Our target was a DUF736 domain-containing protein from Alphaproteobacteria.

Here is its sequence: MTQIGTFTRNDDGFFGNLSTLTIEAKIAILPAEKSKTENAPDHLIYCEGTAVGAAWDRAGDKAGDYLSVSIDDPSFTQPIRAKLFRSDAENSVWSMHWNRSSKRDGRG

And here is the starting antibody Fv, numbered sequentially along each chain: VH: EVQLVESGGGLVQPGGSLRLSCAASGFTSTILLINWVRQAPGKGLEWVGQIIVVDKLQTTHYAESVKGRFTISRDDSKNSLYLQMNSLKTEDTAVYYCARKEVEFGKSEDYWGQGTTVTVSS VL: DIVMTQTPLSLSVTPGQPASISCKSSQSVRRSAGRTSLNWVLQKPGQSPQRLIYEVSNRDSGVPDRFSGSGSGTDFTLKISRVEAEDVGVYYCMQKKGGRTFGQGTKLEIK

A model of the two together, with the target as the first chain:
Amino acid sequence: MTQIGTFTRNDDGFFGNLSTLTIEAKIAILPAEKSKTENAPDHLIYCEGTAVGAAWDRAGDKAGDYLSVSIDDPSFTQPIRAKLFRSDAENSVWSMHWNRSSKRDGRG
Amino acid sequence: EVQLVESGGGLVQPGGSLRLSCAASGFTSTILLINWVRQAPGKGLEWVGQIIVVDKLQTTHYAESVKGRFTISRDDSKNSLYLQMNSLKTEDTAVYYCARKEVEFGKSEDYWGQGTTVTVSS
Amino acid sequence: DIVMTQTPLSLSVTPGQPASISCKSSQSVRRSAGRTSLNWVLQKPGQSPQRLIYEVSNRDSGVPDRFSGSGSGTDFTLKISRVEAEDVGVYYCMQKKGGRTFGQGTKLEIK
């Protein structure tokens, strides 16, 4: 996995930057409104006042809890799909990691 | 040094309006994470509303008891935040606190003002 | 709104002894797998409130590790392993799943 961002977590959300060779963006990940839809996101992802993605809380067996992240923009050839993991024991530093998708990632 | 100061409280009749201010100094983060919380005399805490500002993103949320009557806003300078309170009721009588987080890498400090008193009475 | 009920409402503790505060919600405050929006706030005498713990068990910066939070679903607990004189005040639990509501508060005093 390639690290593409670092975030500070507090009780209002996750705040940090997405940093790649071509992207530098200030990102806020904020709780989403409650929904009855089965796969509704737990968080919405914002950049410059615009919702650019969504995240889902996940329970990891060995890595502990993490967020599954999807970020998209008209300039992307495909969405950025990443995972946000805890980096420190105090739960305040989180890092976003990315892998190149395979064709098998077409699941709904 | 980091400071938050609320002002604008006072005595107002039911149905009236007040605008509270939350002035901040000494904060280094450009992220605004600010909550308004009130405490009625002799009672516990009640959340009123929140504003989050990150770059051009601004979101607001309100307690159901104040939705439609209260509005959180800020100046372009971001030196102050306001809580505009309209259609005030006697149950809005409280000390009003603003609370702001300072977000730094790996760390988020929570700062509160000393509060401003609003009394809604005929 | 989700009602938060704290017990006890008052607690008197000998210095150095543990303290435990219960918080029960009228409905689950769990957002999804592993995420529960439950915070603990302390208001010391004559002071503004300060947040201690967010999302059940995560201590805010500068909060001593003698404070710990636990629980799930509707039942939550704040524990202080060794109470110190500086811990006096009123402790509130607060949920952030649907709106934000506080418990009634638990006043902690030193014997």

Every structure and binding outcome that follows came from computation, and none was measured.

## H:V54T

We began with H:V54T, where H: marks the heavy chain, L: will mark the light, and target residues take no prefix. This CDR-H2 valine rested against F15, K26 and A28. Predicted binding was greatly reduced, and no reliable pose emerged. Threonine has nearly valine's shape, so the likely trouble was a hydroxyl on a greasy surface.

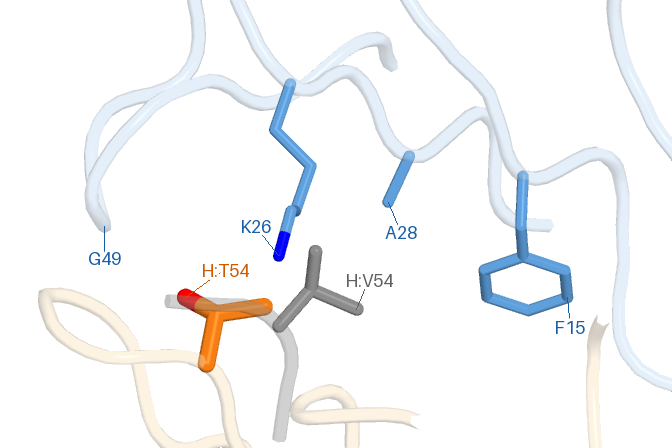
H:V54T is overlaid on the template's pose, with the old side chain gray, the new one orange, and target residues F15, K26 and A28 blue. Only one of the repeated predictions is pictured each time, with dashes for its possible hydrogen bonds; some don't hold up in repeat predictions, and the text doesn't count them.

## L:N58H

Over in CDR-L2, L:N58H replaced an asparagine that touched N91 and hydrogen-bonded to it. Predicted binding was essentially unchanged, and the template stayed. Histidine kept those interactions, presumably because its ring can also form hydrogen bonds.

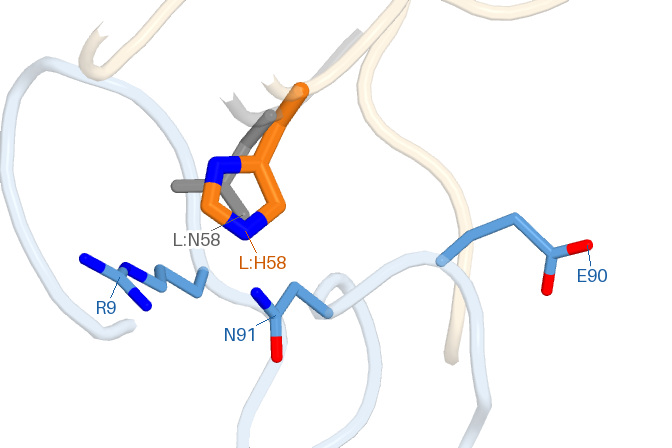
L:N58H is shown near R9, E90 and N91.

## L:R35N

The CDR-L1 arginine replaced in L:R35N lay against D57 in a salt bridge, but also near the like-charged R9. Which mattered more? Computed binding went down, and the variant could not be placed with confidence. Losing arginine's reach and charge apparently outweighed any relief from repulsion.

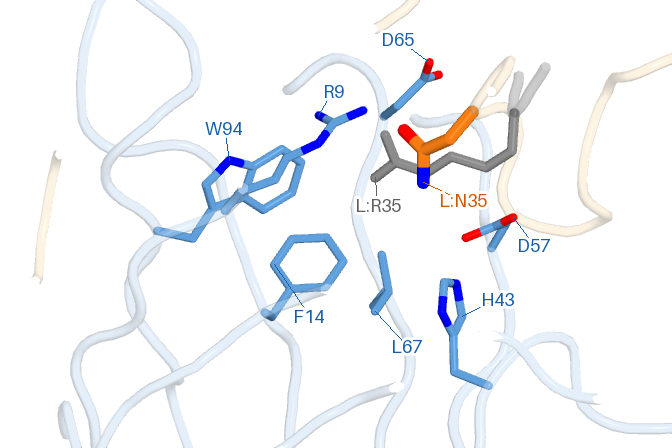
L:R35N is overlaid on the template's pose near R9, F14, H43 and D57.

## H:V103S

Next came H:V103S, at a CDR-H3 valine that leaned on T8. The predicted effect was strongly negative. There was no dependable structure to inspect, but small, polar serine probably gave up useful nonpolar contact.

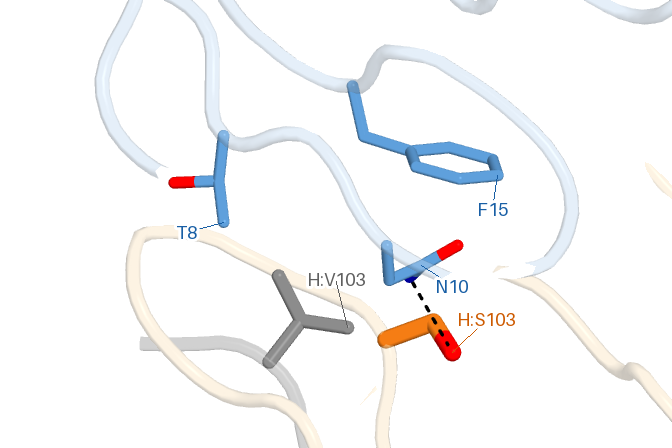
H:V103S appears with T8, N10 and F15.

## H:L57S

Back in CDR-H2, H:L57S replaced a leucine lying across Y46 and G49. This variant was far inferior by the score, and its pose was uncertain. Serine was probably too short and polar to cover the tyrosine ring and the neighboring glycine.

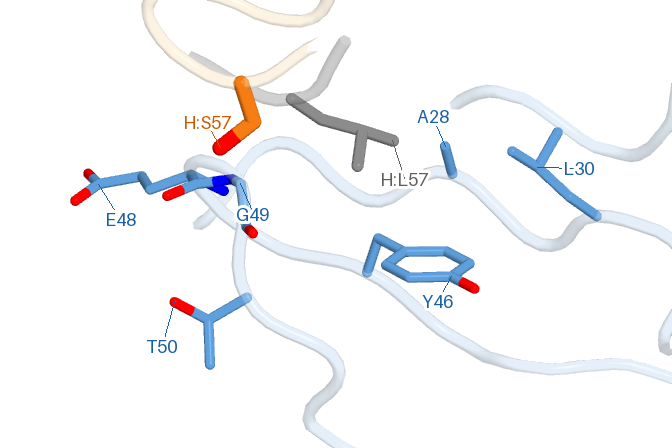
H:L57S is laid onto the template's pose beside L30, Y46 and G49.

## H:V54S

H:V54S brought us back to the valine against F15, K26 and A28. Predicted binding was reduced, again without a trustworthy pose. Both hydroxyl-bearing replacements suggested a preference for a nonpolar side chain, though the contacts did not explain why serine cost less than threonine.

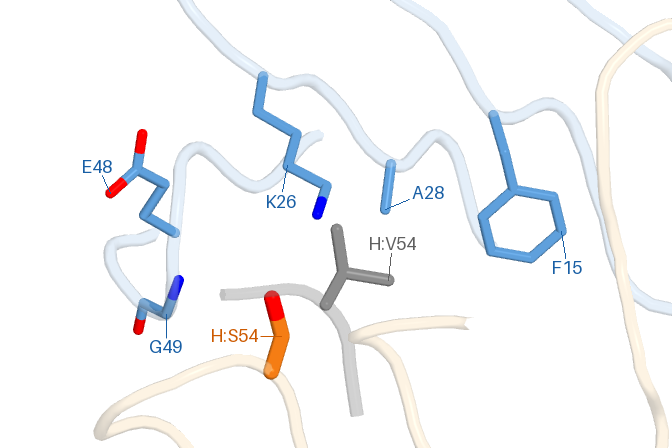
H:V54S is shown with F15, K26 and A28.

## H:L33Y

Now consider H:L33Y, which put an aromatic ring where a CDR-H1 leucine touched F15. Computed binding went down sharply. No convincing complex was found, so we can only infer that the larger, stiffer tyrosine did not fit.

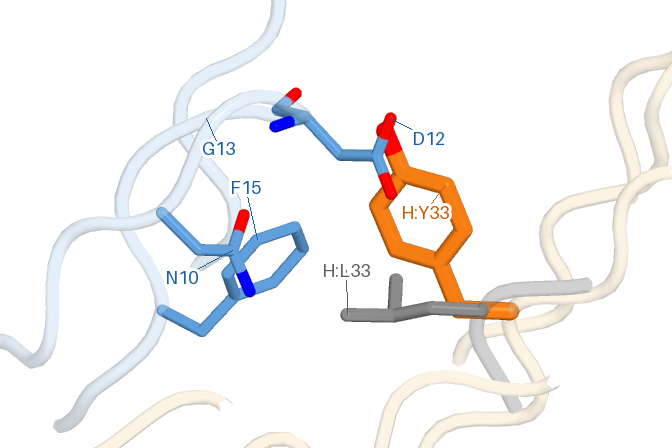
H:L33Y is overlaid on the template's pose near D12, G13 and F15.

## H:L33N

H:L33N exchanged the same leucine on F15 for an amide of similar size. Predicted binding was greatly reduced, with no settled pose. Taken with tyrosine, this suggested that the site needed both moderate size and nonpolar character.

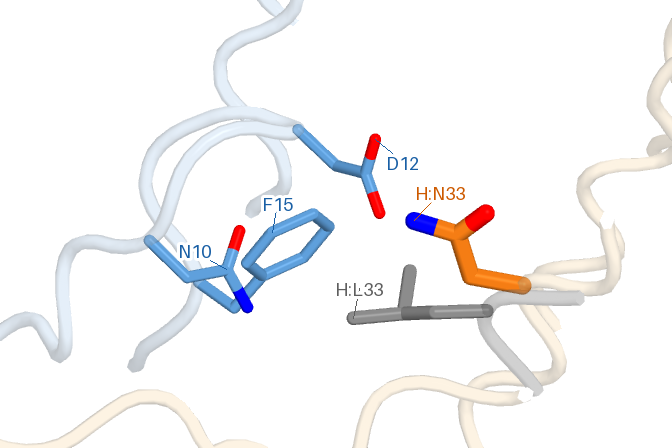
H:L33N is laid onto the template's pose beside N10, D12 and F15.

## H:D55Q

In H:D55Q, neutral glutamine replaced a CDR-H2 aspartate that sat against K26 and formed a salt bridge with it. The predicted effect was large and negative. The variant's placement was unreliable, but the missing charge pair was a plausible cause.

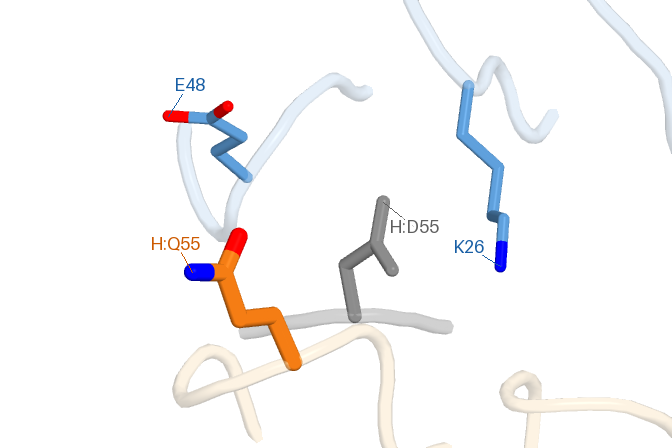
H:D55Q is overlaid on the template's pose near K26 and E48.

## H:L57W

What about a bigger side chain at the leucine on Y46 and G49? H:L57W was inferior by the score. Tryptophan kept those partners and also reached L30 and E48. But H:D55 lost its salt bridge to K26 and sat near the like-charged E48, H:K56 came off E48, and H:S108 lost its hydrogen bond to N10. The ring seemed to gain contact at its neighbors' expense.

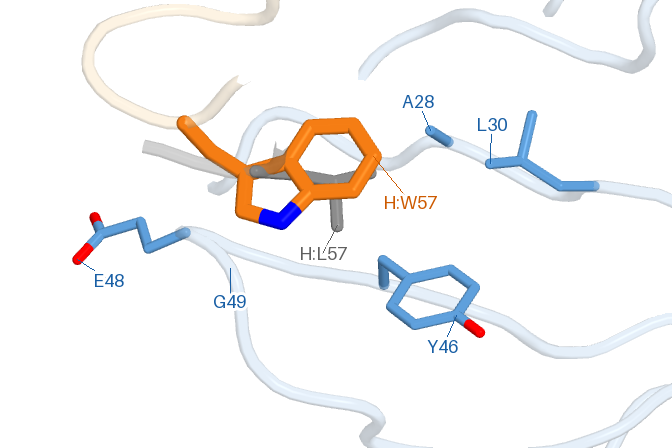
H:L57W appears among L30, Y46, E48 and G49.

## L:G34L

L:G34L added a side chain in CDR-L1, where glycine only grazed D65. Predicted binding was improved, and this variant became the template.

The leucine nestled against D57, D65, Y66, L67 and W94, while its backbone hydrogen-bonded to R9 and D57. Nearby, L:S32 settled against D42, and L:R35 traded its interactions with D57 for a hydrogen bond to the backbone of N10. Filling an unused, partly hydrophobic space probably supplied the gain. Notice, too, that the arginine's salt bridge was dispensable in this setting.

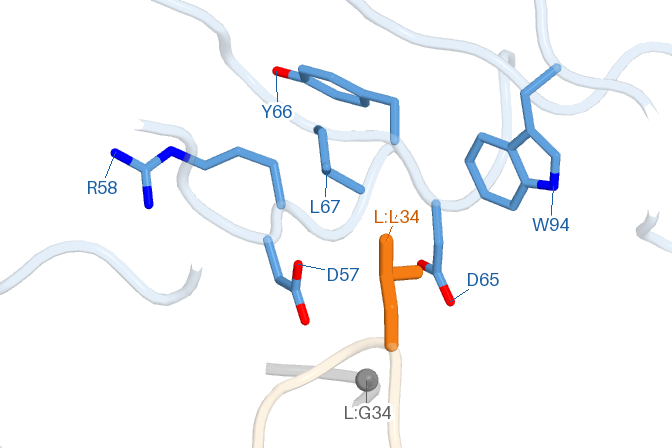
L:G34L is shown with D57, D65, Y66, L67 and W94.

## H:G106T

With L:G34L in place, H:G106T replaced a CDR-H3 glycine whose backbone hydrogen-bonded to T8 and S92. The replacement was expected to hurt. Threonine lost those bonds and merely brushed T8 and V93. H:F105 gained a backbone bond to T8 but left T6 and V93, and H:V103 left T8. Glycine had probably allowed a close approach that a branched residue could not manage.

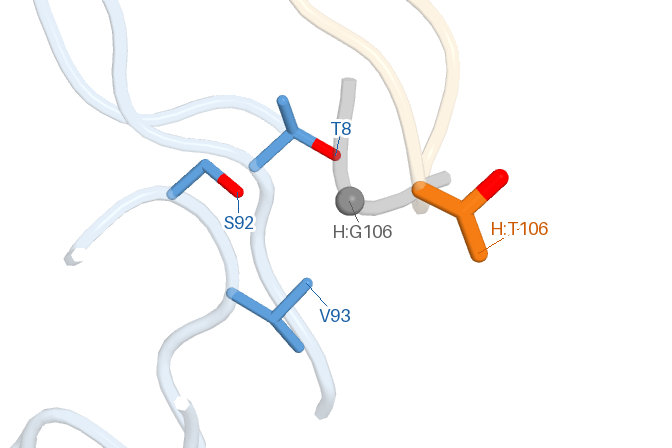
H:G106T appears beside T8, S92 and V93.

## H:L57I

H:L57I turned the leucine on Y46 and G49 into its isomer. Computed binding went down steeply, leaving no credible pose. Isoleucine is just as greasy but branches closer to the backbone. Together with serine and tryptophan, it pointed to a need for leucine's particular shape.

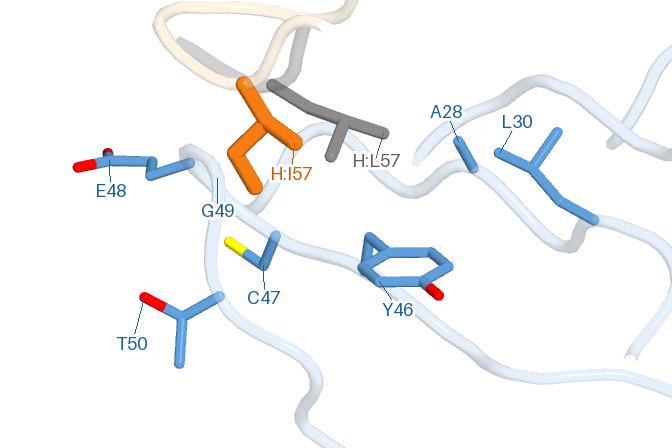
H:L57I is laid onto the template's pose near L30, Y46 and G49.

## L:R100Y

In CDR-L3, L:R100Y replaced an arginine that formed a salt bridge with D12. The predicted effect was positive, and the replacement joined L:G34L in the template.

Tyrosine made only glancing contact with D12. Meanwhile, L:L34 picked up A59 but lost L67, W94 and its backbone bond to R9. These contacts did not readily explain the gain. Perhaps the arginine was surplus positive charge, since H:K101 and L:K96 already paired with D12.

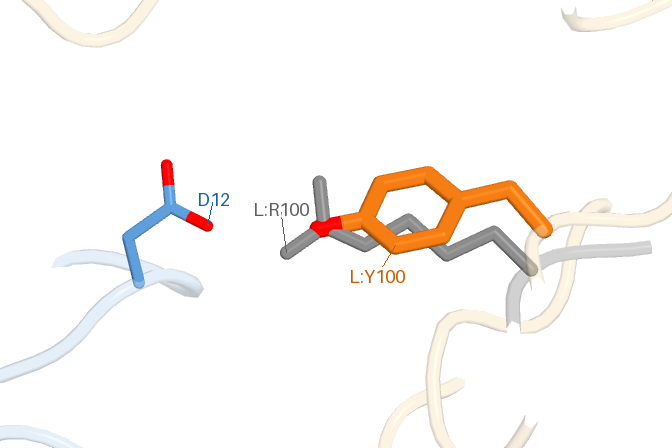
L:R100Y is shown with D12.

## H:V103L

H:V103L enlarged the CDR-H3 valine, which in this template rested on F15. Predicted binding was reduced. Leucine still touched F15, while L:L34 left A59 and regained R9, L67 and W94. No clear cause stood out, although this and the serine result suggested that compact, nonpolar valine suited the loop.

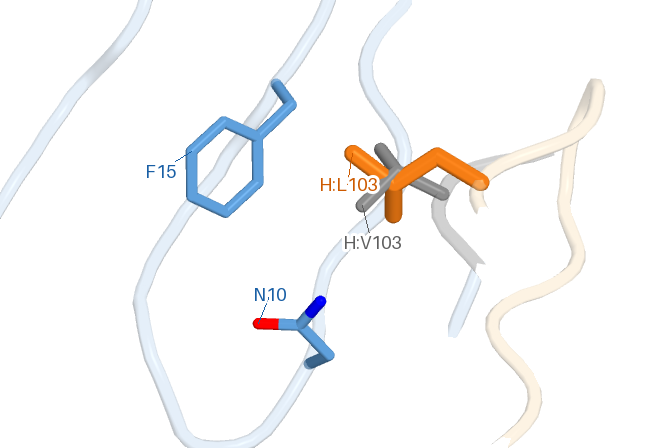
H:V103L appears near N10 and F15.

## H:E104I

Next door, H:E104I replaced a glutamate that by now scarcely reached T8. Computed binding went down. Isoleucine made a backbone hydrogen bond to T8, and L:L34 lost A59, which left the result largely unexplained. A mostly exposed position may simply have favored a charged side chain.

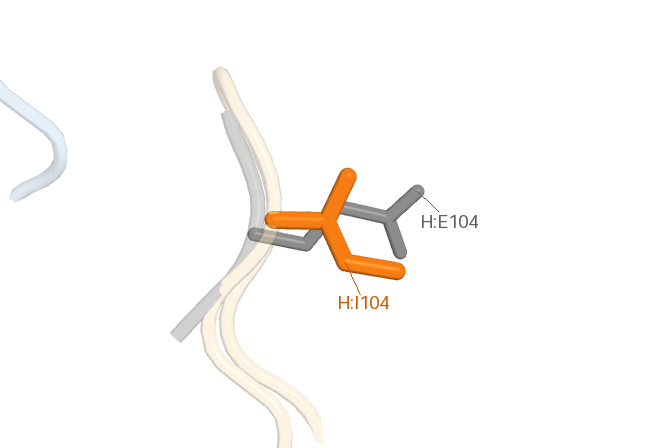
H:E104I is shown with no target residue near enough to draw.

## The design and its lessons

So where did we end up? The best design carried L:G34L/L:R100Y and was far superior to the start by the score, with a moderately confident predicted interface.

Its sequence was: VH: EVQLVESGGGLVQPGGSLRLSCAASGFTSTILLINWVRQAPGKGLEWVGQIIVVDKLQTTHYAESVKGRFTISRDDSKNSLYLQMNSLKTEDTAVYYCARKEVEFGKSEDYWGQGTTVTVSS VL: DIVMTQTPLSLSVTPGQPASISCKSSQSVRRSALRTSLNWVLQKPGQSPQRLIYEVSNRDSGVPDRFSGSGSGTDFTLKISRVEAEDVGVYYCMQKKGGYTFGQGTKLEIK

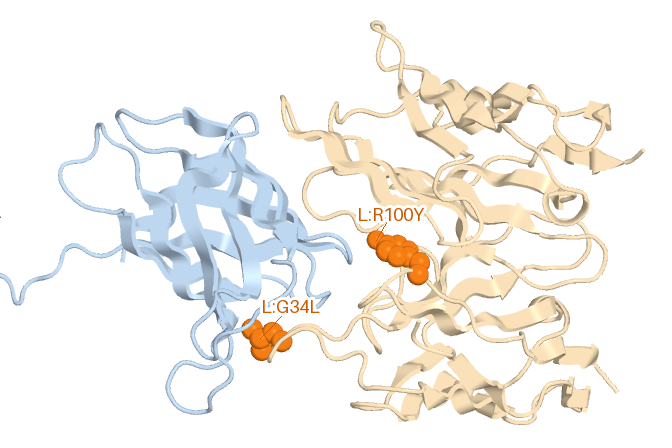
The whole final complex shows the target in pale blue, the binder in pale orange, and the L:G34L/L:R100Y side chains as orange spheres.

What should you take away about this target? First, the predictions favored closely fitted nonpolar side chains: leucine at H:33 and valines at H:54 and H:103 around F15, and leucine at H:57 on Y46 and G49. They also favored leucine at L:34, against D57, D65 and Y66.

Second, they favored well-placed charges and backbone bonds: aspartate at H:55 facing K26, arginine at L:35, finally against F14 and H43, and glycine at H:106 beside T8 and S92. H:K101, L:K96 and L:R51 met the acidic D11 and D12 patch, though no variant tested them. At L:100, tyrosine was preferred to another positive charge.

Finally, the predictions argued against polar, larger or differently branched residues at the fitted heavy-chain sites, against neutralizing H:D55, and against branched residues at H:104 and H:106. Added bulk was expected to help where the target seemed to leave room, so check what a replacement does to its neighbors as well as what it touches.